# Nanobody mutations at an interface with KHG/KDPG aldolase

The target was KHG/KDPG aldolase from Escherichia coli.

Target sequence: MKNWKTSAESILTTGPVVPVIVVKKLEHAVPMAKALVAGGVRVLEVTLRTECAVDAIRAIAKEVPEAIVGAGTVLNPQQLAEVTEAGAQFAISPGLTEPLLKAATEGTIPLIPGISTVSELMLGMDYGLKEFKFFPAEANGGVKALQAIAGPFSQVRFCPTGGISPANYRDYLALKSVLCIGGSWLVPADALEAGDYDRITKLAREAVEGAKL

Starting nanobody, numbered sequentially along the chain: EVQLLESGGGEVQPGGSLRLSCAASGFTFSDAVMSWYRQAPGKQREWVSTINSVGFTRYAESVKGRFTISRDNAKNTLYLQMSSLRAEDTAVYYCAALAERGLGGRGSYRELIDYWGQGTLVTVKP

Predicted starting complex, target first:
């Protein structure tokens, strides 16, 4: 993509797990990001589900340069522009629409949209995209469904997300078409509420090391 | 041993251009966060620009639109293309790396260390 400052591939190949994060209090954003990086997880997806999400992205982008922070739950061109201005290095959407795809091709950061079907995948490919979320992964049939979708599309790569846990993420990572997975277990709500950043670092370390098994 | 060796400084007329280079060795360049800083006479060192391992760039407001940071990971080299230079751009320019030193002990935080070059002088004539 001609205007993107970095590629989706370089982001998604940085590590095996991308945490999907809900930040409820702005004060948690920076220490949580530092805890994840300390555990070996540098690519962070901060969802737009809370009022402080954009400010959290801005704070991480400014204060944690070793992190590669992006926005999740980007639903439209206006949100894409907002998170780009805040310093997001990538955007994730749960699905795709032509307005969002068009805005992404004209923007400066990669969009990694969610797909559940071959038709959605083909639409994204028409806009030149080659990397996608497979979302929601377990509800759509998991590893077997992704293998079936990926078969006709040898040039496409995936980040499966939705229902992925320590019990199953290696099964996804075993697929040649999978660059990394999205999961939420690395940043438990209770650990974040308690400021238990050592637990977040431990969970991140375990996920990274476990990916090599 | 980590080395950061800047070059390309010199004298230039206002409105002119210069390209700074920083040759890096002794660490995994492609994983590092690379930055340029500058220090004018009698002033504190200030941040100019940063480029991370995936190529995402940031700029100080004072240089936006005039300076371009880039990296060549195959050559272990950081660049700063400076254009539309002004008198206030006169400074010693430093290459900096935020890089992993190695695996630490228990509770192992990735130990990221700031490394600095010797600097290269840029003088924009009055």

All structures and effects on binding were computational predictions, not measurements.

## CDR2 and the neighbouring loops

After Gly55→Gln/Glu100→Tyr, the binder was predicted to have about the same affinity as the starting design. In CDR2, Gly55 had grazed target Lys5 and Thr6, and the glutamine brushed only Lys5. In CDR3, Glu100 had made no lasting contact, whereas the tyrosine lay against target Arg42. This added packing brought no evident net benefit, and the starting design remained the current lead.

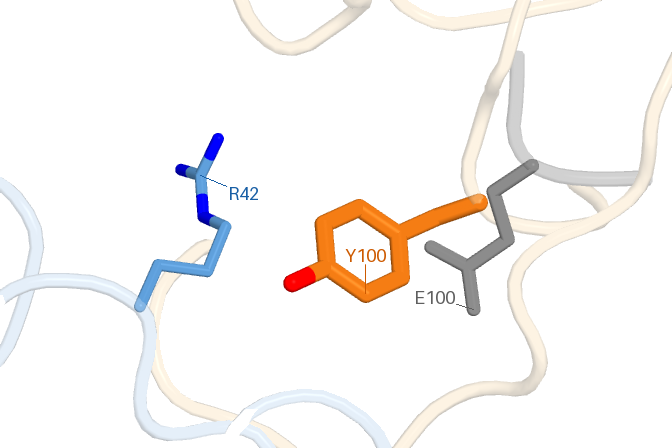
Glu100→Tyr beside target Arg42, with the old side chain in gray, the new one in orange and the target in blue. Here and below, any dashes link polar atoms that lie close in one sampled model; the text counts only contacts that most of the models share.

With Val54→Gln/Phe56→Tyr, the candidate ranked far below the current lead in predicted binding. Val54 had made a backbone hydrogen bond to target Thr6 and nestled among Thr6, Ser10, Ile11 and Ile68, while Phe56 had rested on target Lys5 and Gln89. The mutant could not be placed reliably. A polar amide may be poorly suited to a site lined with isoleucines, although the tyrosine could also have been responsible.

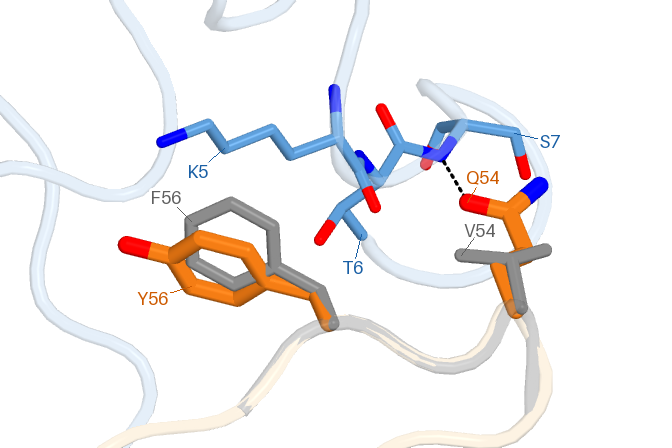
Val54→Gln/Phe56→Tyr near target Lys5, Thr6 and Ser7, with the old binder laid onto the new pose.

Taken as a pair, Val33→Phe/Arg110→Met appeared to strongly disfavor modelled binding. Val33 in CDR1 had sat against target Pro65 and Glu66, and Arg110 in CDR3 had held its positive charge close to that of target Arg42. Methionine would remove this repulsion, yet no dependable binding mode emerged, possibly because the phenyl ring was too large for the space that valine had filled.

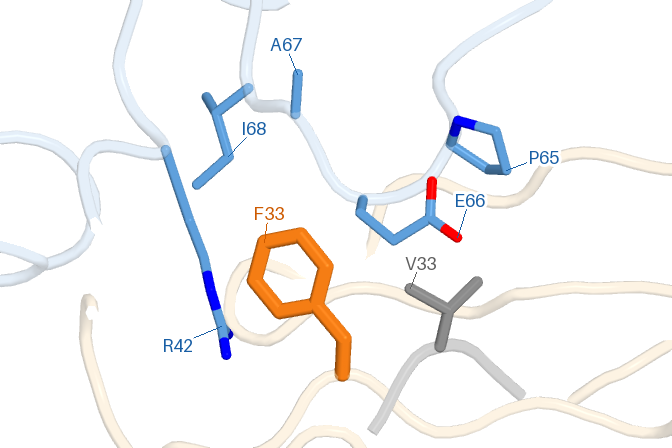
Val33→Phe with target Arg42, Pro65, Glu66, Ala67 and Ile68.

For Val33→Met/Val54→Met, predicted binding deteriorated sharply versus the current lead. The valines had covered the target's Pro65–Glu66 segment and its Ile11/Ile68 patch, respectively, and without them the binder's position became uncertain. Since methionine is also nonpolar, the result suggested that at least one site depended on a short, branched shape as well as on hydrophobicity.

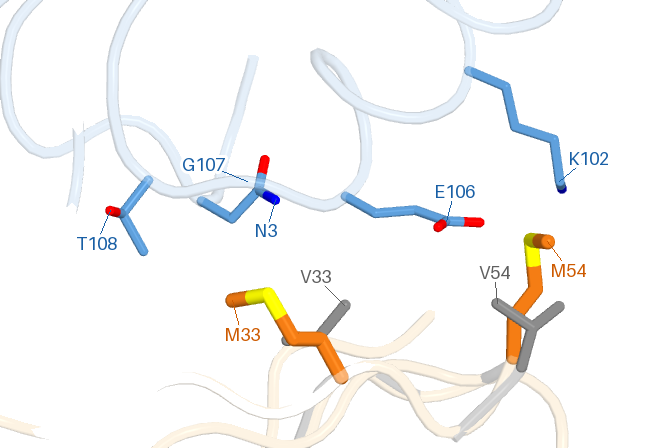
Val33→Met/Val54→Met near target Asn3, Lys102, Glu106 and Thr108, with the old binder superposed on the new pose.

Were the binder to take on Phe56→Tyr/Arg110→Thr, the expected result would be a large loss of binding. Threonine removed the positive charge near target Arg42, and tyrosine added a hydroxyl to the ring that had met target Lys5 and Gln89, but the resulting complex was poorly defined. Both candidates containing Tyr56 had now fared badly, which cast suspicion on the hydroxyl without isolating its effect.

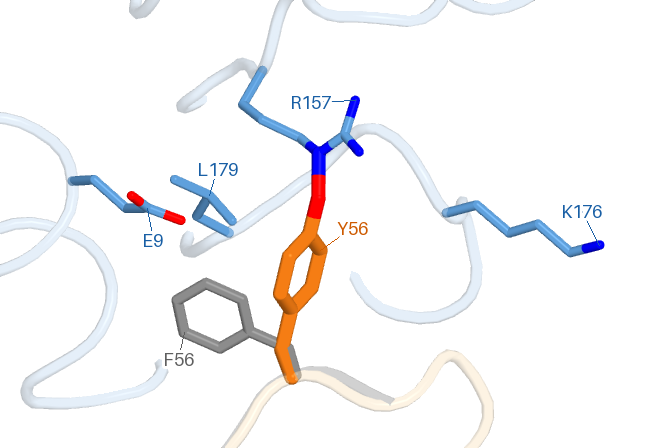
Phe56→Tyr near target Glu9, Arg157, Lys176 and Leu179, with the old binder overlaid on the new pose.

## CDR3 and the interface rim

After Ser108→Tyr/Leu112→Val, computed affinity fell far below that of the current lead. Ser108 had only skimmed target Arg205, while Leu112 had leaned on target Glu66. No trustworthy new contacts could be assigned. The shorter valine may have failed to reach Glu66, or the bulky tyrosine may have displaced the loop.

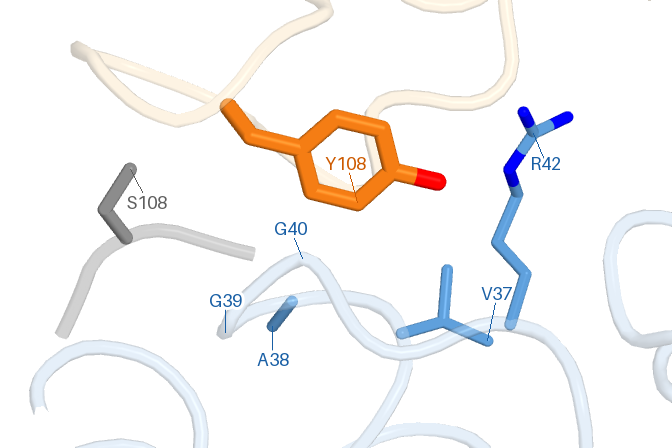
Ser108→Tyr near target Val37, Ala38, Gly40 and Arg42, with the old binder laid onto the new pose.

With Leu98→His/Tyr109→Val, the nanobody was predicted to rank far beneath the current lead as a binder. Leu98 had lightly touched target Pro65 and Glu66, as Tyr109 had target Ala38, and the mutant found no convincing orientation. Such faint contacts did not explain so large a loss.

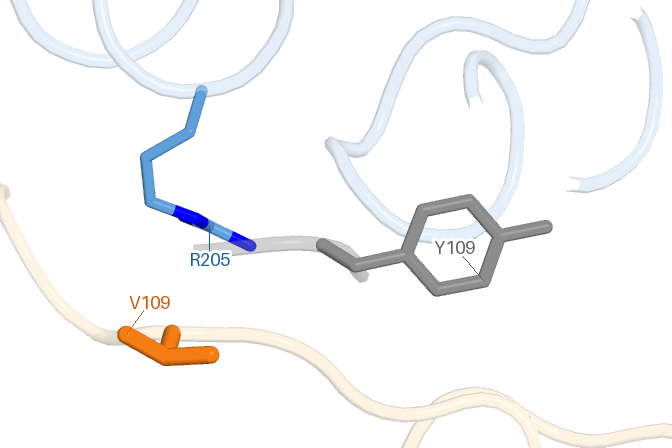
Tyr109→Val near target Arg205, with the old binder superposed on the new pose.

Taken together, Gly55→Asp/Gly104→Arg appeared highly unfavorable for predicted binding. Gly55 had lain just within reach of target Lys5 and Thr6, and Gly104 had had no regular partner. Although aspartate might in principle pair with Lys5, the mutant's placement was unresolved. Glycine permits backbone conformations that other residues resist, so either mutation may have strained its loop.

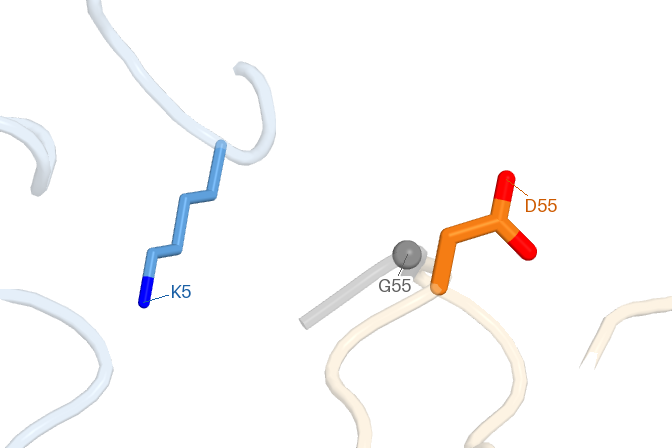
Gly55→Asp beside target Lys5.

## The surface around target Arg42

For Asp31→Gly/Ser108→Lys, modelled binding worsened greatly against the current lead. Asp31 in CDR1 had made glancing contact with target Arg42, and Ser108 with target Arg205. The new complex was too uncertain to interpret, but removing an acid near one arginine and adding a base near another plausibly made the charges less compatible.

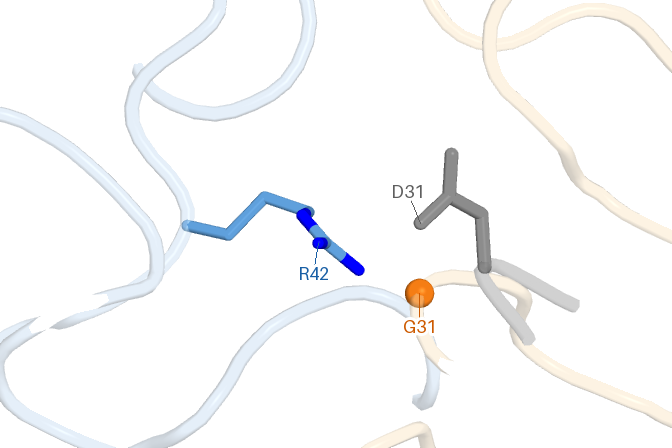
Asp31→Gly beside target Arg42.

Were Val33→Leu/Ser53→Glu adopted, the predicted result would be much weaker binding. Val33 had contacted target Pro65 and Glu66, and Ser53 had hydrogen-bonded to target Arg42. Glutamate offered the arginine an opposite charge, yet no reliable arrangement was found. Every larger residue tried at position 33 had now accompanied a heavy loss, consistent with limited room there, although each had come with a second mutation.

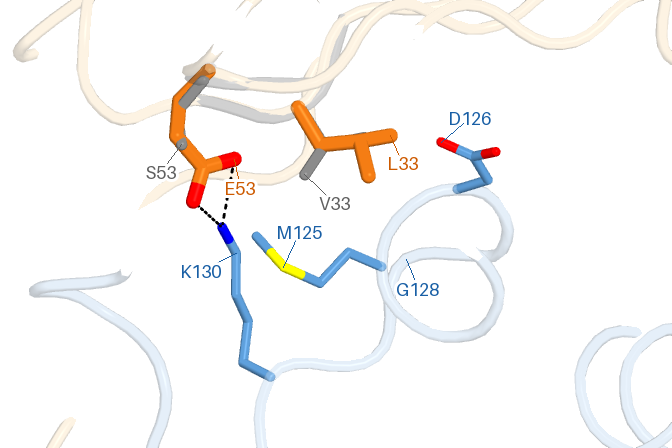
Val33→Leu/Ser53→Glu near target Met125, Asp126, Gly128 and Lys130, with the old binder overlaid on the new pose.

After Glu100→Tyr/Arg110→Thr, the binder showed a slight gain in predicted affinity over the current lead, which was still the starting design. Unlike the unengaged glutamate, Tyr100 pressed against target Val37 and hydrogen-bonded to its backbone. Thr110 only brushed target Ala38 and Arg205, but the like charge beside target Arg42 was gone. Binder Asp31 now settled against Arg42, and binder Tyr109 against target Gly40.

Relief of repulsion and new packing may both have contributed. Neither mutation had yielded a gain with its earlier partner, so their effects seemed to depend on the accompanying change. Both were carried forward as the current lead.

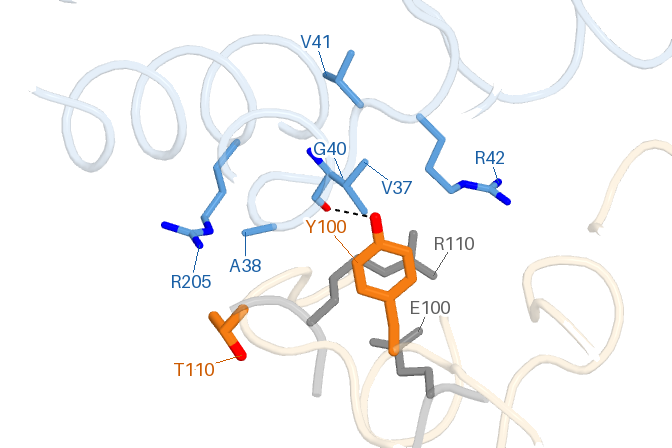
Glu100→Tyr/Arg110→Thr with target Val37, Ala38, Gly40, Arg42 and Arg205.

With Ser53→Glu/Thr57→Ile, the candidate fell far behind the current lead in computed binding. Ser53 had retained its hydrogen bond to target Arg42, whereas Thr57 had made no persistent contact, and the mutant could not be positioned with confidence. This second loss involving Glu53 suggested that a small hydroxyl suited the site better than a long acidic side chain, though neither candidate tested it alone.

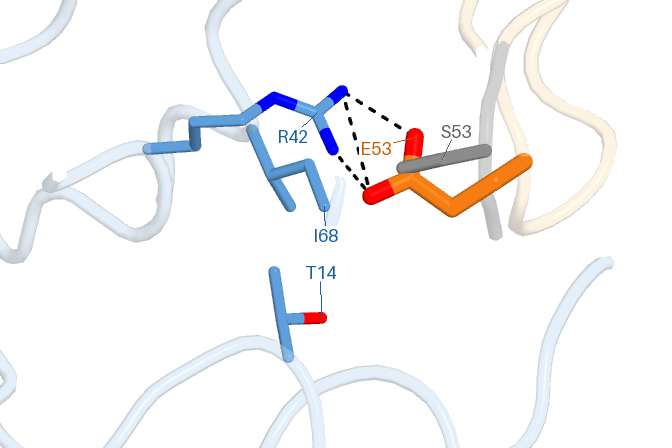
Ser53→Glu with target Thr14, Arg42 and Ile68.

## The CDR2 flank and CDR3

As a pair, Arg58→Phe/Arg101→Lys appeared to favor predicted binding. Arg58 had bonded to the backbone of target Ala61 in the starting design but lacked a stable partner in the current lead, and the phenylalanine merely grazed target Ala61 and Gln89. Neither residue at position 101 engaged the target consistently. Elsewhere, binder Phe56 gained packing against target Ile109, and binder Gly107 formed a backbone hydrogen bond with target Lys212. The benefit may therefore have been indirect, through a shift of the loops. This candidate became the current lead.

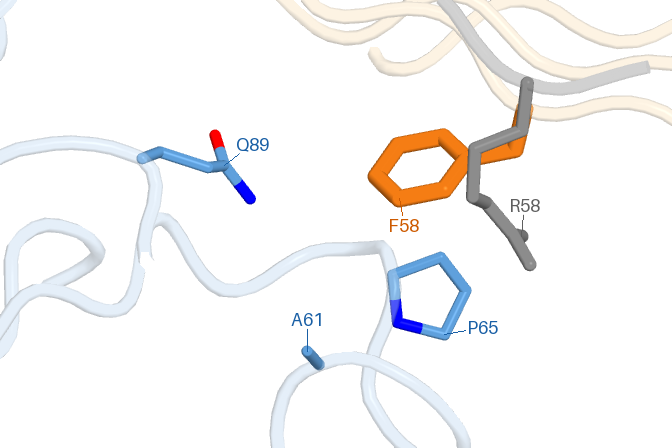
Arg58→Phe with target Ala61, Pro65 and Gln89.

For Phe58→Arg/Tyr100→Phe/Ile113→Val, modelled binding improved over the current lead. The restored Arg58 only skimmed target Ala61, and position 113 had no lasting contact before or after. Tyr100 had bonded to the backbone of target Val37 and lain against Gly40 and Arg42; Phe100 gave up the bond and rested on Val37 and Arg42.

Binder Val54 gained packing on target Thr6. Meanwhile, binder Ser53 lost its hydrogen bond to target Arg42, and binder Val33 and Phe56 lost their packing on target Glu66 and Ile109, respectively. A plain aromatic ring may have fitted better between the valine and the arginine, but its share of the gain was not isolated. All three mutations were carried forward.

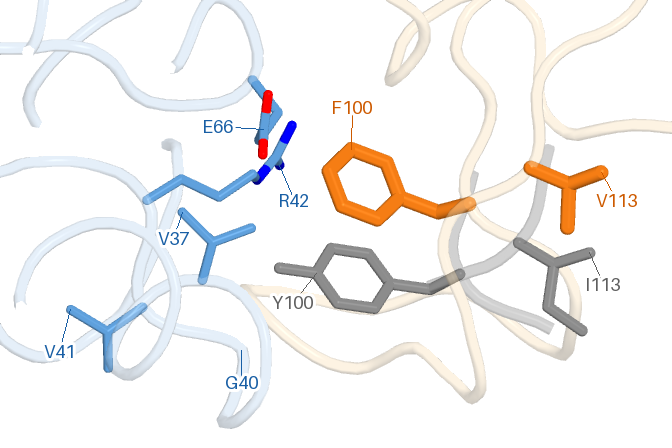
Tyr100→Phe/Ile113→Val with target Val37, Gly40, Val41, Arg42 and Glu66.

Were the binder to acquire Phe100→Tyr/Leu103→Ile, the expected result would be a loss of binding. Tyrosine recovered the bond to the backbone of target Val37 and shifted its packing from Val37 to Gly40 while keeping Arg42. Position 103 stayed unengaged. Binder Ser53 bonded to target Arg42 again, and binder Arg58 lay against target Ala61 and bonded to its backbone.

However, binder Val33 lost its packing on target Pro65, and binder Arg106 lost both its bond to the backbone of target Gly15 and its packing on Pro16. The regained hydrogen bonds apparently did not compensate. This again pointed to phenylalanine at position 100, though an effect of Ile103 could not be excluded. The current lead was retained.

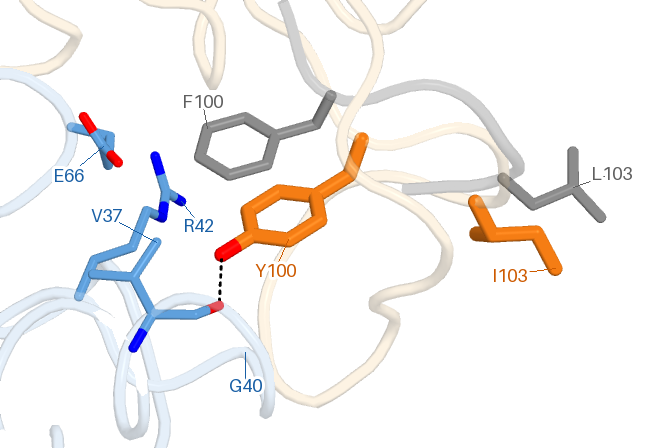
Phe100→Tyr/Leu103→Ile with target Val37, Gly40, Arg42 and Glu66.

## The interface as a whole

The best design was the candidate produced by Phe58→Arg/Tyr100→Phe/Ile113→Val. It differed from the start by Glu100→Phe/Arg101→Lys/Arg110→Thr/Ile113→Val and ranked far above it in predicted binding, although its interface was modelled with only moderate confidence.

Final sequence: EVQLLESGGGEVQPGGSLRLSCAASGFTFSDAVMSWYRQAPGKQREWVSTINSVGFTRYAESVKGRFTISRDNAKNTLYLQMSSLRAEDTAVYYCAALAFKGLGGRGSYTELVDYWGQGTLVTVKP

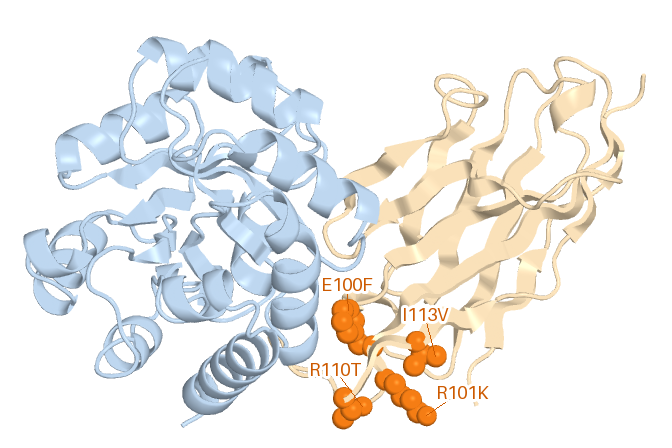
The final complex, with the target in pale blue, the binder in pale orange and side chains that differ from the start as orange spheres.

In CDR1 and CDR2, the predictions favored keeping the original side chains. Compact nonpolar residues suited binder position 54, where valine met target Thr6, Ser10, Ile11 and Ile68, and position 33, where it met target Pro65. Binder Phe56 supplied an aromatic face for target Lys5 and Gln89, binder Asn52 a hydrogen bond to Gln89, and binder Asp31 a salt bridge with target Arg42.

In CDR3, they favored an aromatic ring at position 100, probably phenylalanine, against target Val37 and Arg42, together with neutral threonine at position 110. Binder Leu98 and Leu112 lay against target Glu66. Hydrogen bonds ran from binder Tyr109 to the target backbone at Val37 and Ala38, from binder Arg106 to that at Gly15 and Leu179, and from binder Ser108 to target Lys212.

The predictions argued against larger residues at binder positions 33, 54 and 108, glutamate at 53, tyrosine at 56 and, more tentatively, a positive charge beside target Arg42. Because mutations were always combined, these preferences remained inferences. Overall, they favored side chains that fitted the available space over those that merely offered more bulk or another hydrogen bond.